Redesigning an antibody Fv against a DUF982 domain protein

The starting design was an antibody Fv modelled against two helices and the nearby loops of a DUF982 domain-containing protein from Mesorhizobium. All structures and binding outcomes described here were computed, not measured.

Target: MPHRWFNPPVYVKTERPGLRLGVNRVDAAAEELLKWSNRGPKWRLAAEACLSAMDGKMPGNDFRLLFEAAADEEEMLLPD

Starting Fv: VH: EVKLVESGGDLVKPGGSLKLSCAASGFTFSYYWLSWVRQTPDKRLEWVATISGYSGSTYYPDSVKGRFTISRDNAKNTLYLQIDSLKSEDTAIYFCARFDLPGGLDYWGQGTSVTVSS VL: DIVMTQSPATLSVTPGDRVSLSCRASQTANSSLHWYQQKSHESPRLLIKFDDTLESGIPSRFSGSGSGSDFTLSINSVEPEDVGVYYCQNDKSFRLTFGGGTKLEIK

Predicted structure:
């Protein structure tokens, strides 16, 4: 498959108040990571994992854990 | 292996138009973000356009907005840059480059030369 | 946009020297700072990504350090093939900005 999926989605903030984005693909998560500005240690782990997860060398749900931690670190994470 | 080959650079007059191409091979083209970066005669590097792999979104600095259009044809593994209303300050070597998702530009082409002269 | 300021503009060294190249960002740029080498008549080559991560295939004498707005590229023992121009680059918010470059020369 050309894209790696994960479940459940990780919900993150958008530029529009009151709206949230459900992220369930590695390539969509990479786009969100590039928007974020704090870029702490958990962001670094998720960013470095993107290509491995895209290539199938990391299961999508393992990447999901890294992405969720990065979103929380960035103060972008929202509840399901 | 990853290869990026630019073409279409030329000598053009101010006010003219030019379309640059970048032929890509050795990777899954549709997964990757791609950028155009130019190097001016004073050796400065200046980013001029990016296109995402996922959303197809395009990004430009204010200095070229409205004149430059980046596009891609995933069926042909080709990136394009349309440059309109050419100005003397557009004189540069234009490189296409691939984003290391997410991160720096991990592969660059050889560049194609654009000269804008009256 | 984040302004990237590099110093020195030119650095002349002897093979074997330890050298440090400075890059300052006008705003906090954690994990968004990358370093490139450009040799004469070549395209830039990625050396360091995410402030301090060495790109695959790059010799271990190169290292990146720093955080916030102050970043350093170090070469712990300069080789003659290291001659070239070194650029830092930031990609925060999908906007790529480059420093003006540091030219490394051998005496």
């Amino acid at each position: 498959m050309p894209h790696r999926w994960f479940n459940p989605p990780v919900y993150v903030k958008t530029e529009r108040p009151g709206l949230r984005l459900g992220v369930n693909r590695v390539d969509a998560a990479a786009e969100e990571l590039l928007k974020w500005s704090n870029r702490g240690p958990k962001w670094r782990l998720a960013a470095e994992a993107c290509l491995s997860a895209m290539d199938g060398k990391m299961p999508g749900n393992d990447f999901r854990l890294l992405f969720e931690a990065a979103a929380d670190e960035e103060e972008m994470l929202l509840p399901d | 292996e990853v290869k990026l080959v630019e073409s279409g650079g030329d000598l053009v007059k101010p006010g003219g138009s030019l379309k640059l191409s970048c032929a890509a091979s050795g990777f899954t083209f549709s997964y990757y973000w791609l950028s155009w970066v130019r190097q001016t005669p004073d050796k400065r590097l200046e980013w001029v356009a990016t296109i995402s792999g996922y959303s197809g979104s395009t990004y430009y600095p204010d200095s070229v907005k409205g004149r430059f259009t980046i596009s891609r044809d995933n069926a042909k593994n080709t990136l394009y840059l349309q440059i309109d209303s050419l100005k003397s300050e557009d004189t540069a070597i234009y490189f296409c480059a691939r984003f290391d998702l997410p991160g720096g530009l991990d592969y660059w082409g050889q560049g194609t030369s654009v000269t804008v002269s009256s | 946009d984040i302004v990237m300021t590099q110093s020195p503009a030119t650095l002349s060294v002897t093979p074997g020297d330890r050298v440090s190249l400075s890059c300052r960002a006008s705003q906090t740029a954690n994990s968004s700072l990358h370093w490139y080498q450009q040799k004469s008549h070549e395209s830039p080559r990625l050396l360091i990504k995410f402030d301090d991560t060495l790109e695959s295939g790059i010799p271990s004498r190169f290292s990146g350090s720093g955080s916030g707005s102050d970043f350093t590229l170090s070469i712990n023992s300069v080789e003659p093939e290291d001659v070239g121009v070194y650029y830092c680059q930031n990609d925060k918010s999908f906007r790529l900005t480059f420093g003006g470059g540091t030219k490394l020369e051998i005496k």

Numbering runs sequentially along each chain. Binder residues are marked VH or VL, and unmarked residues belong to the target. VH lay across the helices, covering Glu31, Leu34 and Leu51. VL Phe50 rested on Trp43 and Arg44, while VL Asp52 and VL Asp91 formed salt bridges with Arg44 and Arg39, respectively. Each variant was built on and compared with the baseline, the best design so far.

1. The changes were VH tyrosine 31 to histidine and VH tyrosine 54 to leucine. The first tyrosine had touched His3, Met54 and the Pro2 backbone; the second, Arg25, Asp27, Ala28 and Glu31. Little effect on affinity was expected. The histidine hydrogen-bonded to Asp55, but the leucine kept only Asp27, so gains may have offset losses.

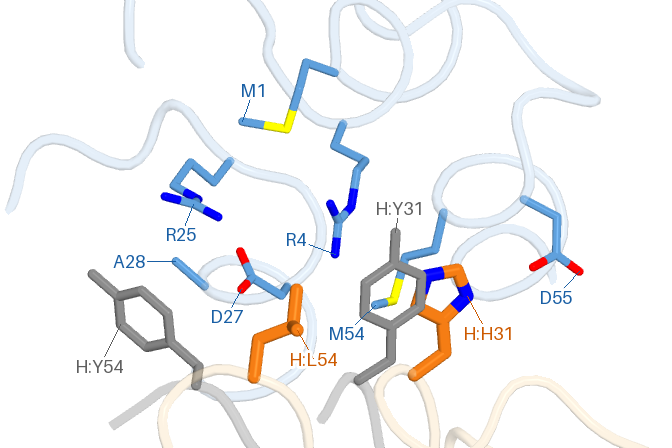
VH tyrosine 31 to histidine and VH tyrosine 54 to leucine near Arg25, Asp27, Met54 and Asp55, with old side chains gray, new ones orange and target residues blue. Dashes in these pictures mark polar contacts in a single prediction; only those that persist from model to model count as bonds in the text.

2. The changes were VH tyrosine 31 to serine, at the Met54 contact, and VH leucine 101 to phenylalanine, where leucine had rested on Leu51. The model indicated essentially unaltered binding. The phenylalanine spread across Ala30, Leu34, Cys50, Leu51 and Met54, perhaps compensating for a serine that only grazed Met54.

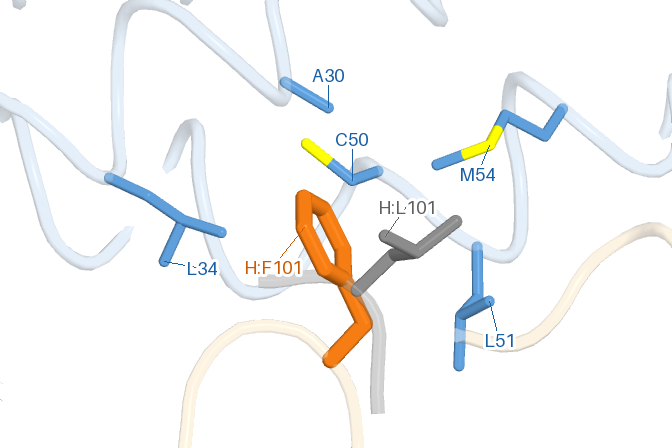
VH leucine 101 to phenylalanine, with Ala30, Leu34, Cys50, Leu51 and Met54.

3. This variant combined VH tyrosine 31 to leucine with VH tyrosine 54 to leucine, replacing the rings beside Met54 and Glu31. Predicted affinity was flat. The leucines touched Met54 and His3, respectively, and VH Ser57 and VH Tyr59 gained hydrogen bonds to Glu31. Neither ring appeared essential.

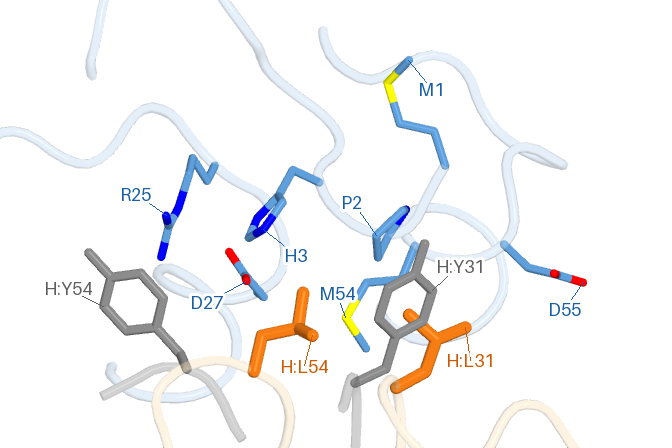
VH tyrosines 31 and 54 to leucine, with His3, Arg25, Asp27 and Met54.

4. The single change was VL asparagine 30 to histidine, at a position that brushed Asn38 and Arg39. Binding would probably be unaffected. The histidine made the same marginal contacts, apparently adding nothing.

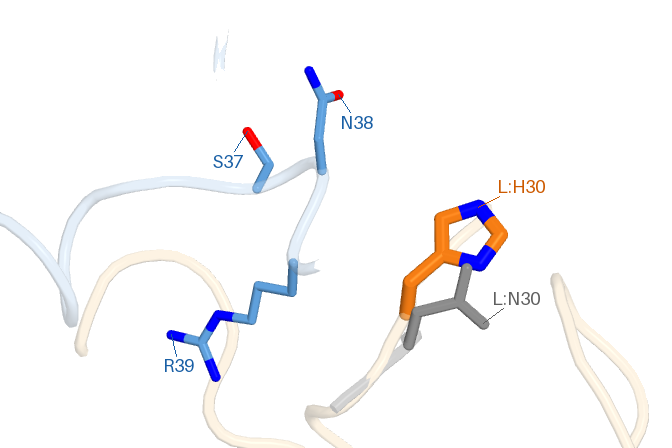
VL asparagine 30 to histidine, with Ser37, Asn38 and Arg39.

5. The changes were VH tyrosine 54 to aspartate, VH proline 102 to methionine, VL serine 32 to glutamine and VL lysine 92 to serine. The tyrosine had lain against Asp27 and Glu31 and the proline against Leu34 and Ala47; the serine had skimmed Arg39 and the lysine Ser37. Predicted binding dropped sharply. The model could not place the Fv reliably, so contacts offered no explanation and no single change could be blamed.

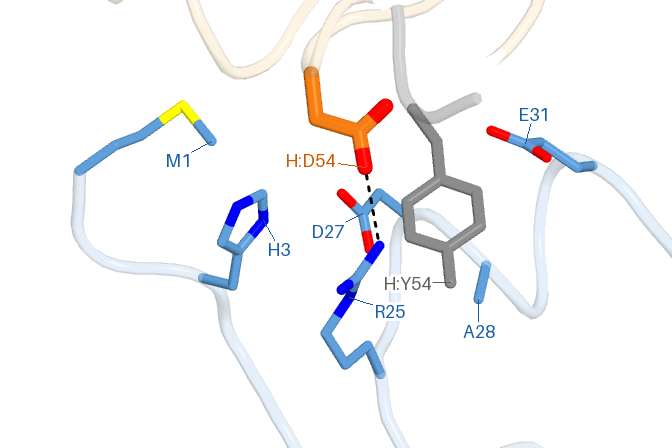
VH tyrosine 54 to aspartate, with Arg25, Asp27, Ala28 and Glu31.

6. The changes were VH proline 102 to arginine, over Leu34 and Ala47, and VL aspartate 52 to glutamate, at the Arg44 salt bridge. Neither variant nor baseline was predicted to be the better binder. The arginine lay against Glu48 and the glutamate scarcely reached Arg44, suggesting that this salt bridge was dispensable.

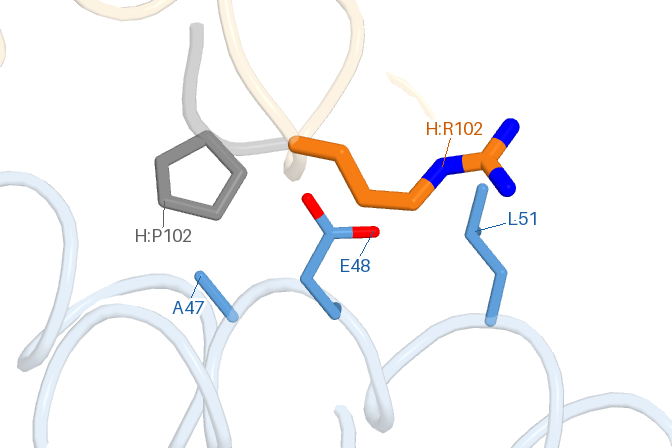
VH proline 102 to arginine near Ala47, Glu48 and Leu51, with the old binder overlaid on the new pose.

7. The changes were VH tryptophan 33 to phenylalanine, VH tyrosine 54 to leucine, VH proline 102 to valine and VL serine 93 to glycine. The tryptophan had covered Glu31 and Leu34, the tyrosine Arg25, Asp27, Ala28 and Glu31, and the proline Leu34 and Ala47; the serine had no stable contact. The expected effect on affinity was beneficial, and all four changes entered the baseline. The phenylalanine kept the tryptophan's partners, the leucine touched Arg25 and Ala28, and the valine settled against Ala30, Leu33 and Ala47. A closer nonpolar fit between the helices was plausible, though no change was isolated.

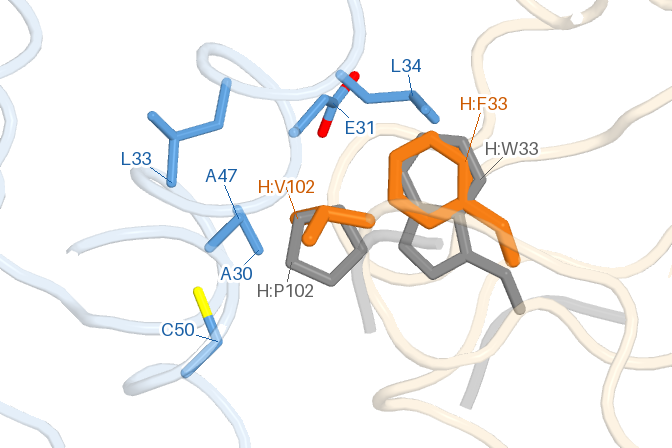
VH proline 102 to valine and VH tryptophan 33 to phenylalanine, with Ala30, Glu31, Leu33, Leu34 and Ala47.

8. The changes were VH leucine 54 to glutamate, beside Arg25 and Ala28, and VH serine 57 to threonine, just within reach of Glu31. The model showed no appreciable difference in binding. The glutamate hydrogen-bonded to His3 and the threonine to Glu31. Such bonds may gain little because they replace bonds to water.

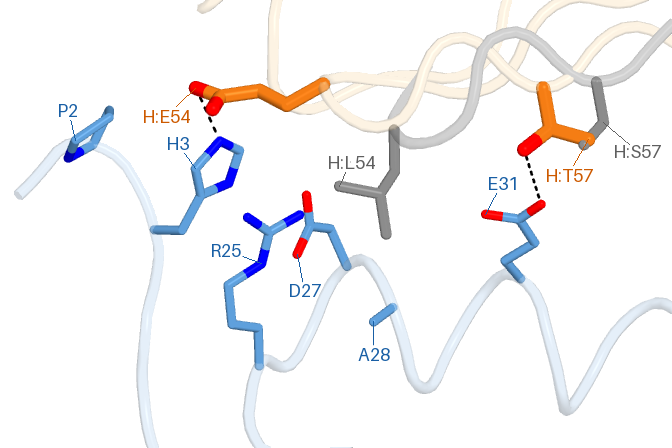
VH leucine 54 to glutamate and VH serine 57 to threonine, with His3, Arg25, Ala28 and Glu31.

9. The change VH serine 55 to arginine replaced a hydrogen-bond partner of Glu31. Predicted affinity held steady. The arginine formed salt bridges with Glu31 and Glu32 but approached Lys35, whose positive charge may have cancelled the benefit.

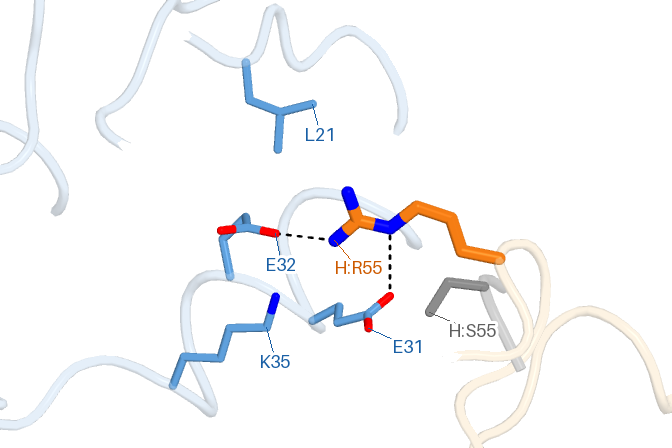
VH serine 55 to arginine, with Glu31, Glu32 and Lys35.

10. The changes were VH tyrosine 31 to histidine and VL lysine 92 to valine. The tyrosine now contacted Arg4 and Met54, and the lysine Ser37. Binding would probably be improved, so both were kept. The histidine retained Met54 and the valine Ser37, while backbone hydrogen bonds appeared from VL Asp91 to Arg39 and from VL Phe94 to Leu34. That VL loop may have seated better, although the two changes could not be separated.

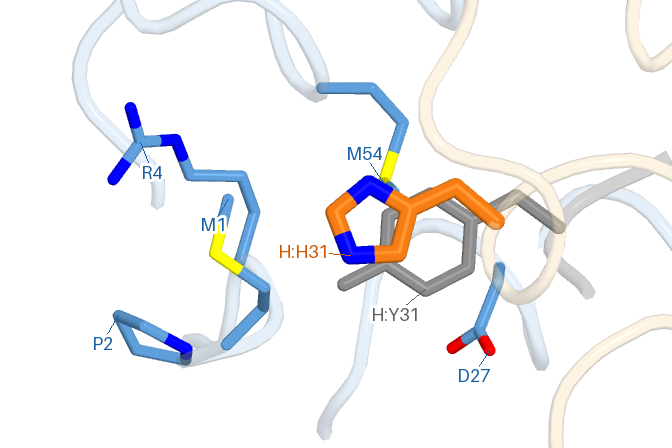
VH tyrosine 31 to histidine, with Arg4 and Met54.

11. The single change was VL phenylalanine 94 to proline, at a residue that lay on Leu34 and shared a backbone hydrogen bond with it. Predicted binding rose, and the proline joined the baseline. It kept the Leu34 contact without that bond, while VH His31 gained a hydrogen bond to Asp55 and VH Ser52 one to Glu31. Proline restricts the backbone and may have steadied the loop in a favorable shape.

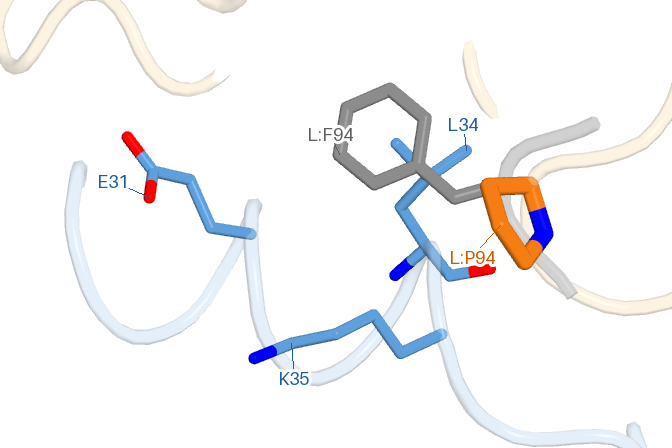
VL phenylalanine 94 to proline, with Glu31, Leu34 and Lys35.

12. The changes were VL serine 32 to glycine and VL glycine 93 to valine. The serine had grazed Arg39, to which the glycine's backbone was now hydrogen-bonded. The baseline was predicted to be the better binder. The new glycine made no lasting contact, and the valine lost the backbone bond, only skimming Leu34, Lys35, Ser37 and Arg39. A branched side chain may have suited this turn poorly, though either change could have contributed.

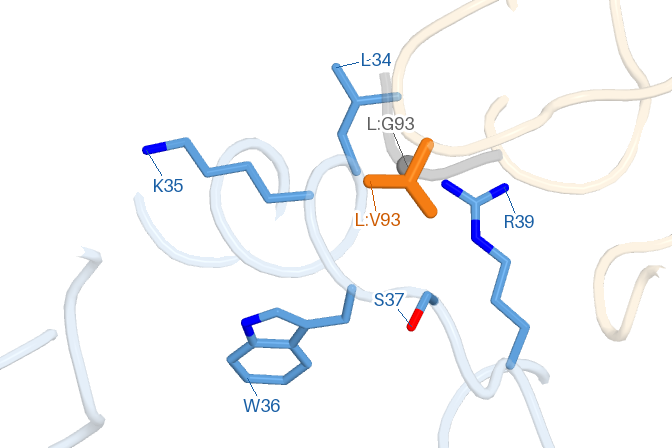
VL glycine 93 to valine, with Leu34, Lys35, Ser37 and Arg39.

13. This variant paired VH serine 55 to arginine with VL asparagine 30 to histidine. The serine had hydrogen-bonded to Glu31 and the asparagine to the Ser37 backbone. A beneficial effect on affinity was expected, and both changes were carried forward. The arginine lay across Asp27 and Ala28 and formed a salt bridge with Glu31, despite nearby Arg25. The histidine kept the backbone bond and also packed against Ser37. Each had been neutral alone on an earlier baseline, so the gain presumably depended on their pairing or on the intervening changes.

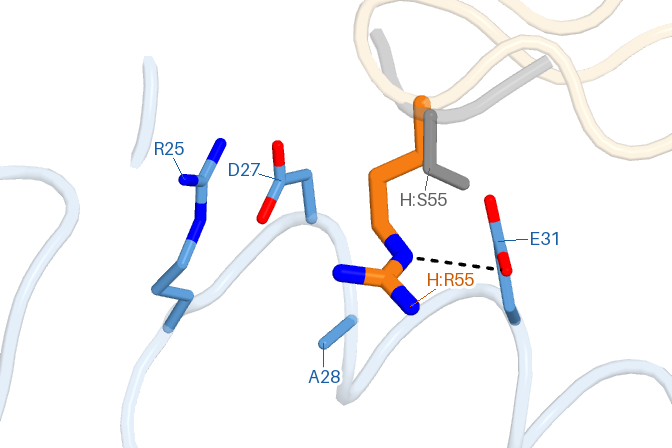
VH serine 55 to arginine, with Arg25, Asp27, Ala28 and Glu31.

14. The changes were VH threonine 28 to alanine, at the fringe of Asp55, and VL serine 31 to valine, where serine had hydrogen-bonded to Arg44. The model left binding about the same. The alanine made no steady contact, and the valine leaned on Ser37 and Arg39 as VL His30 lost Ser37, apparently an even exchange.

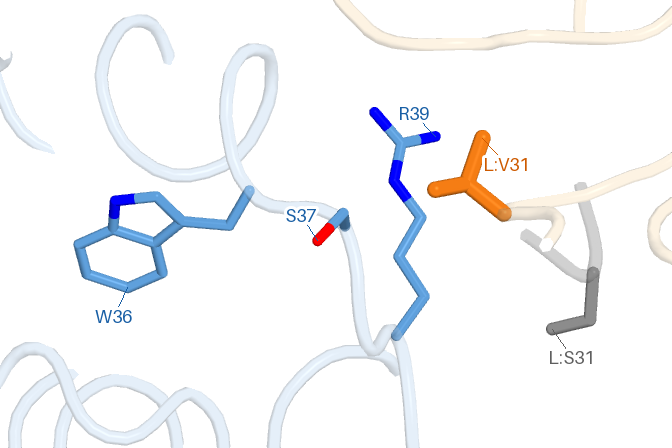
VL serine 31 to valine near Trp36, Ser37 and Arg39, with the old binder overlaid on the new pose.

15. The changes were VH histidine 31 to lysine and VH tyrosine 59 to valine. The histidine had contacted Met54 and Asp55, and the tyrosine Leu34. Predicted affinity was far lower. The lysine formed a salt bridge with Asp55, but the valine no longer reached the target, and VL Gly93 lost its bond to Arg39. Since VH position 31 had tolerated several residues, uncovering Leu34 was the likelier, though unproven, cause.

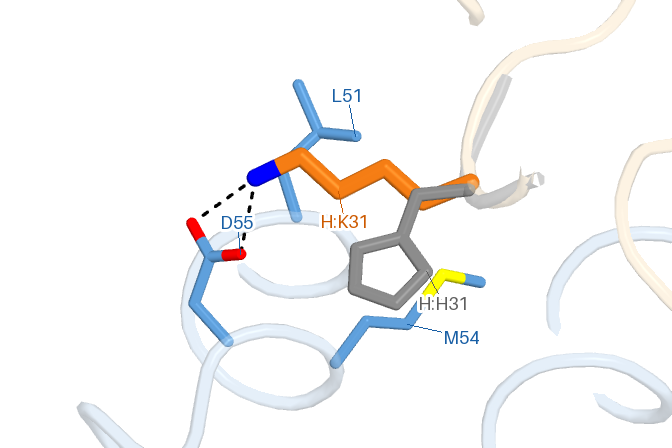
VH histidine 31 to lysine, with Leu51, Met54 and Asp55.

16. The changes were VH phenylalanine 33 to leucine and VH serine 52 to arginine. The ring had covered Ala30, Glu31 and Leu34, and the serine had hydrogen-bonded to Glu31. Binding would probably be severely compromised. The leucine kept only Glu31, while the arginine paired with Glu31 and Glu32 close to Lys35. The Fv shifted, and VH His31 lost Asp55. Reduced nonpolar cover and the arginine's bulk may both have mattered.

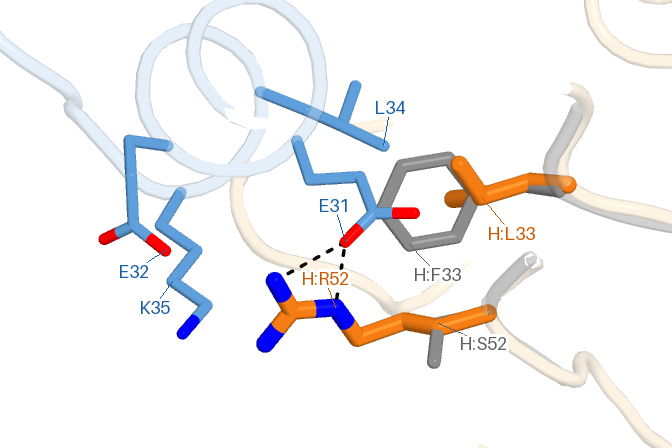
VH serine 52 to arginine and VH phenylalanine 33 to leucine near Glu31, Glu32, Leu34 and Lys35, with the old binder overlaid on the new pose.

17. The changes were VH threonine 28 to arginine, VH arginine 55 to glutamate, VL alanine 29 to proline and VL aspartate 51 to tyrosine. VH Arg55 had paired with Glu31, the threonine had grazed Asp55 and the aspartate Arg44, and the alanine had no steady contact. Predicted binding dropped. The new arginine paired with Asp55, and neither new VL residue engaged the target. The glutamate paired with Arg25 but sat near Asp27 and Glu31, so repulsion was a possible cause.

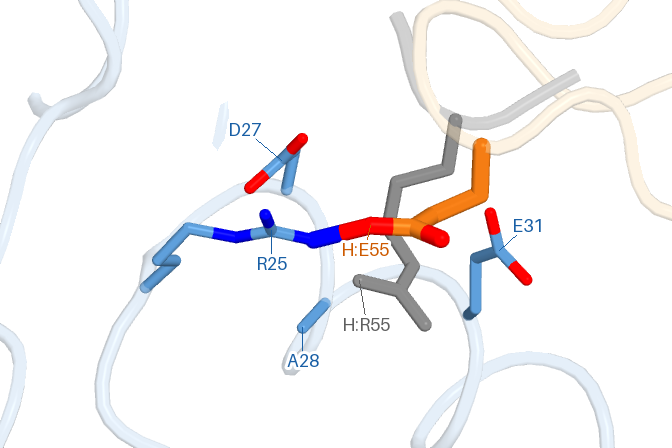
VH arginine 55 to glutamate, with Arg25, Asp27, Ala28 and Glu31.

The best design was variant 13, which had a confidently modelled interface and was predicted to bind far better than the start. It had acquired VH His31, Phe33, Leu54, Arg55 and Val102, along with VL His30, Val92, Gly93 and Pro94.

Final Fv: VH: EVKLVESGGDLVKPGGSLKLSCAASGFTFSHYFLSWVRQTPDKRLEWVATISGLRGSTYYPDSVKGRFTISRDNAKNTLYLQIDSLKSEDTAIYFCARFDLVGGLDYWGQGTSVTVSS VL: DIVMTQSPATLSVTPGDRVSLSCRASQTAHSSLHWYQQKSHESPRLLIKFDDTLESGIPSRFSGSGSGSDFTLSINSVEPEDVGVYYCQNDVGPRLTFGGGTKLEIK

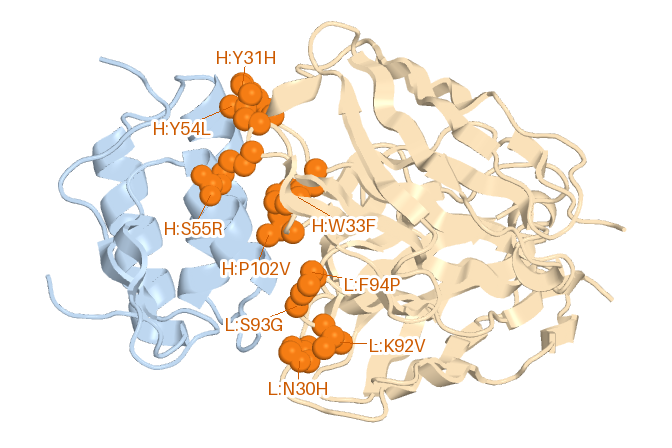
The final complex, with the target pale blue, the binder pale orange and side chains that differ from the start as orange spheres.

The predictions favored nonpolar cover for Leu34 and its neighbors Ala30, Leu33 and Ala47. This came from aromatic rings at VH 33, 59 and 99, aliphatic side chains at VH 101 and 102, and proline at VL 94. Around that core, Glu31 suited small hydroxyl donors at VH 52 and 57 and, in the later baseline, arginine at VH 55. Histidine at VH 31 met Met54 and Asp55. Arg39 took a salt bridge from VL Asp91 and a backbone bond from VL Gly93, while VL Phe50 covered Trp43 and Arg44.

The predictions disfavored combinations that shrank the rings at VH 33 or 59, enlarged VH 52 or VL 93, or made VH 55 acidic, though none of these changes was tested alone. New salt bridges did not make up for lost cover on Leu34.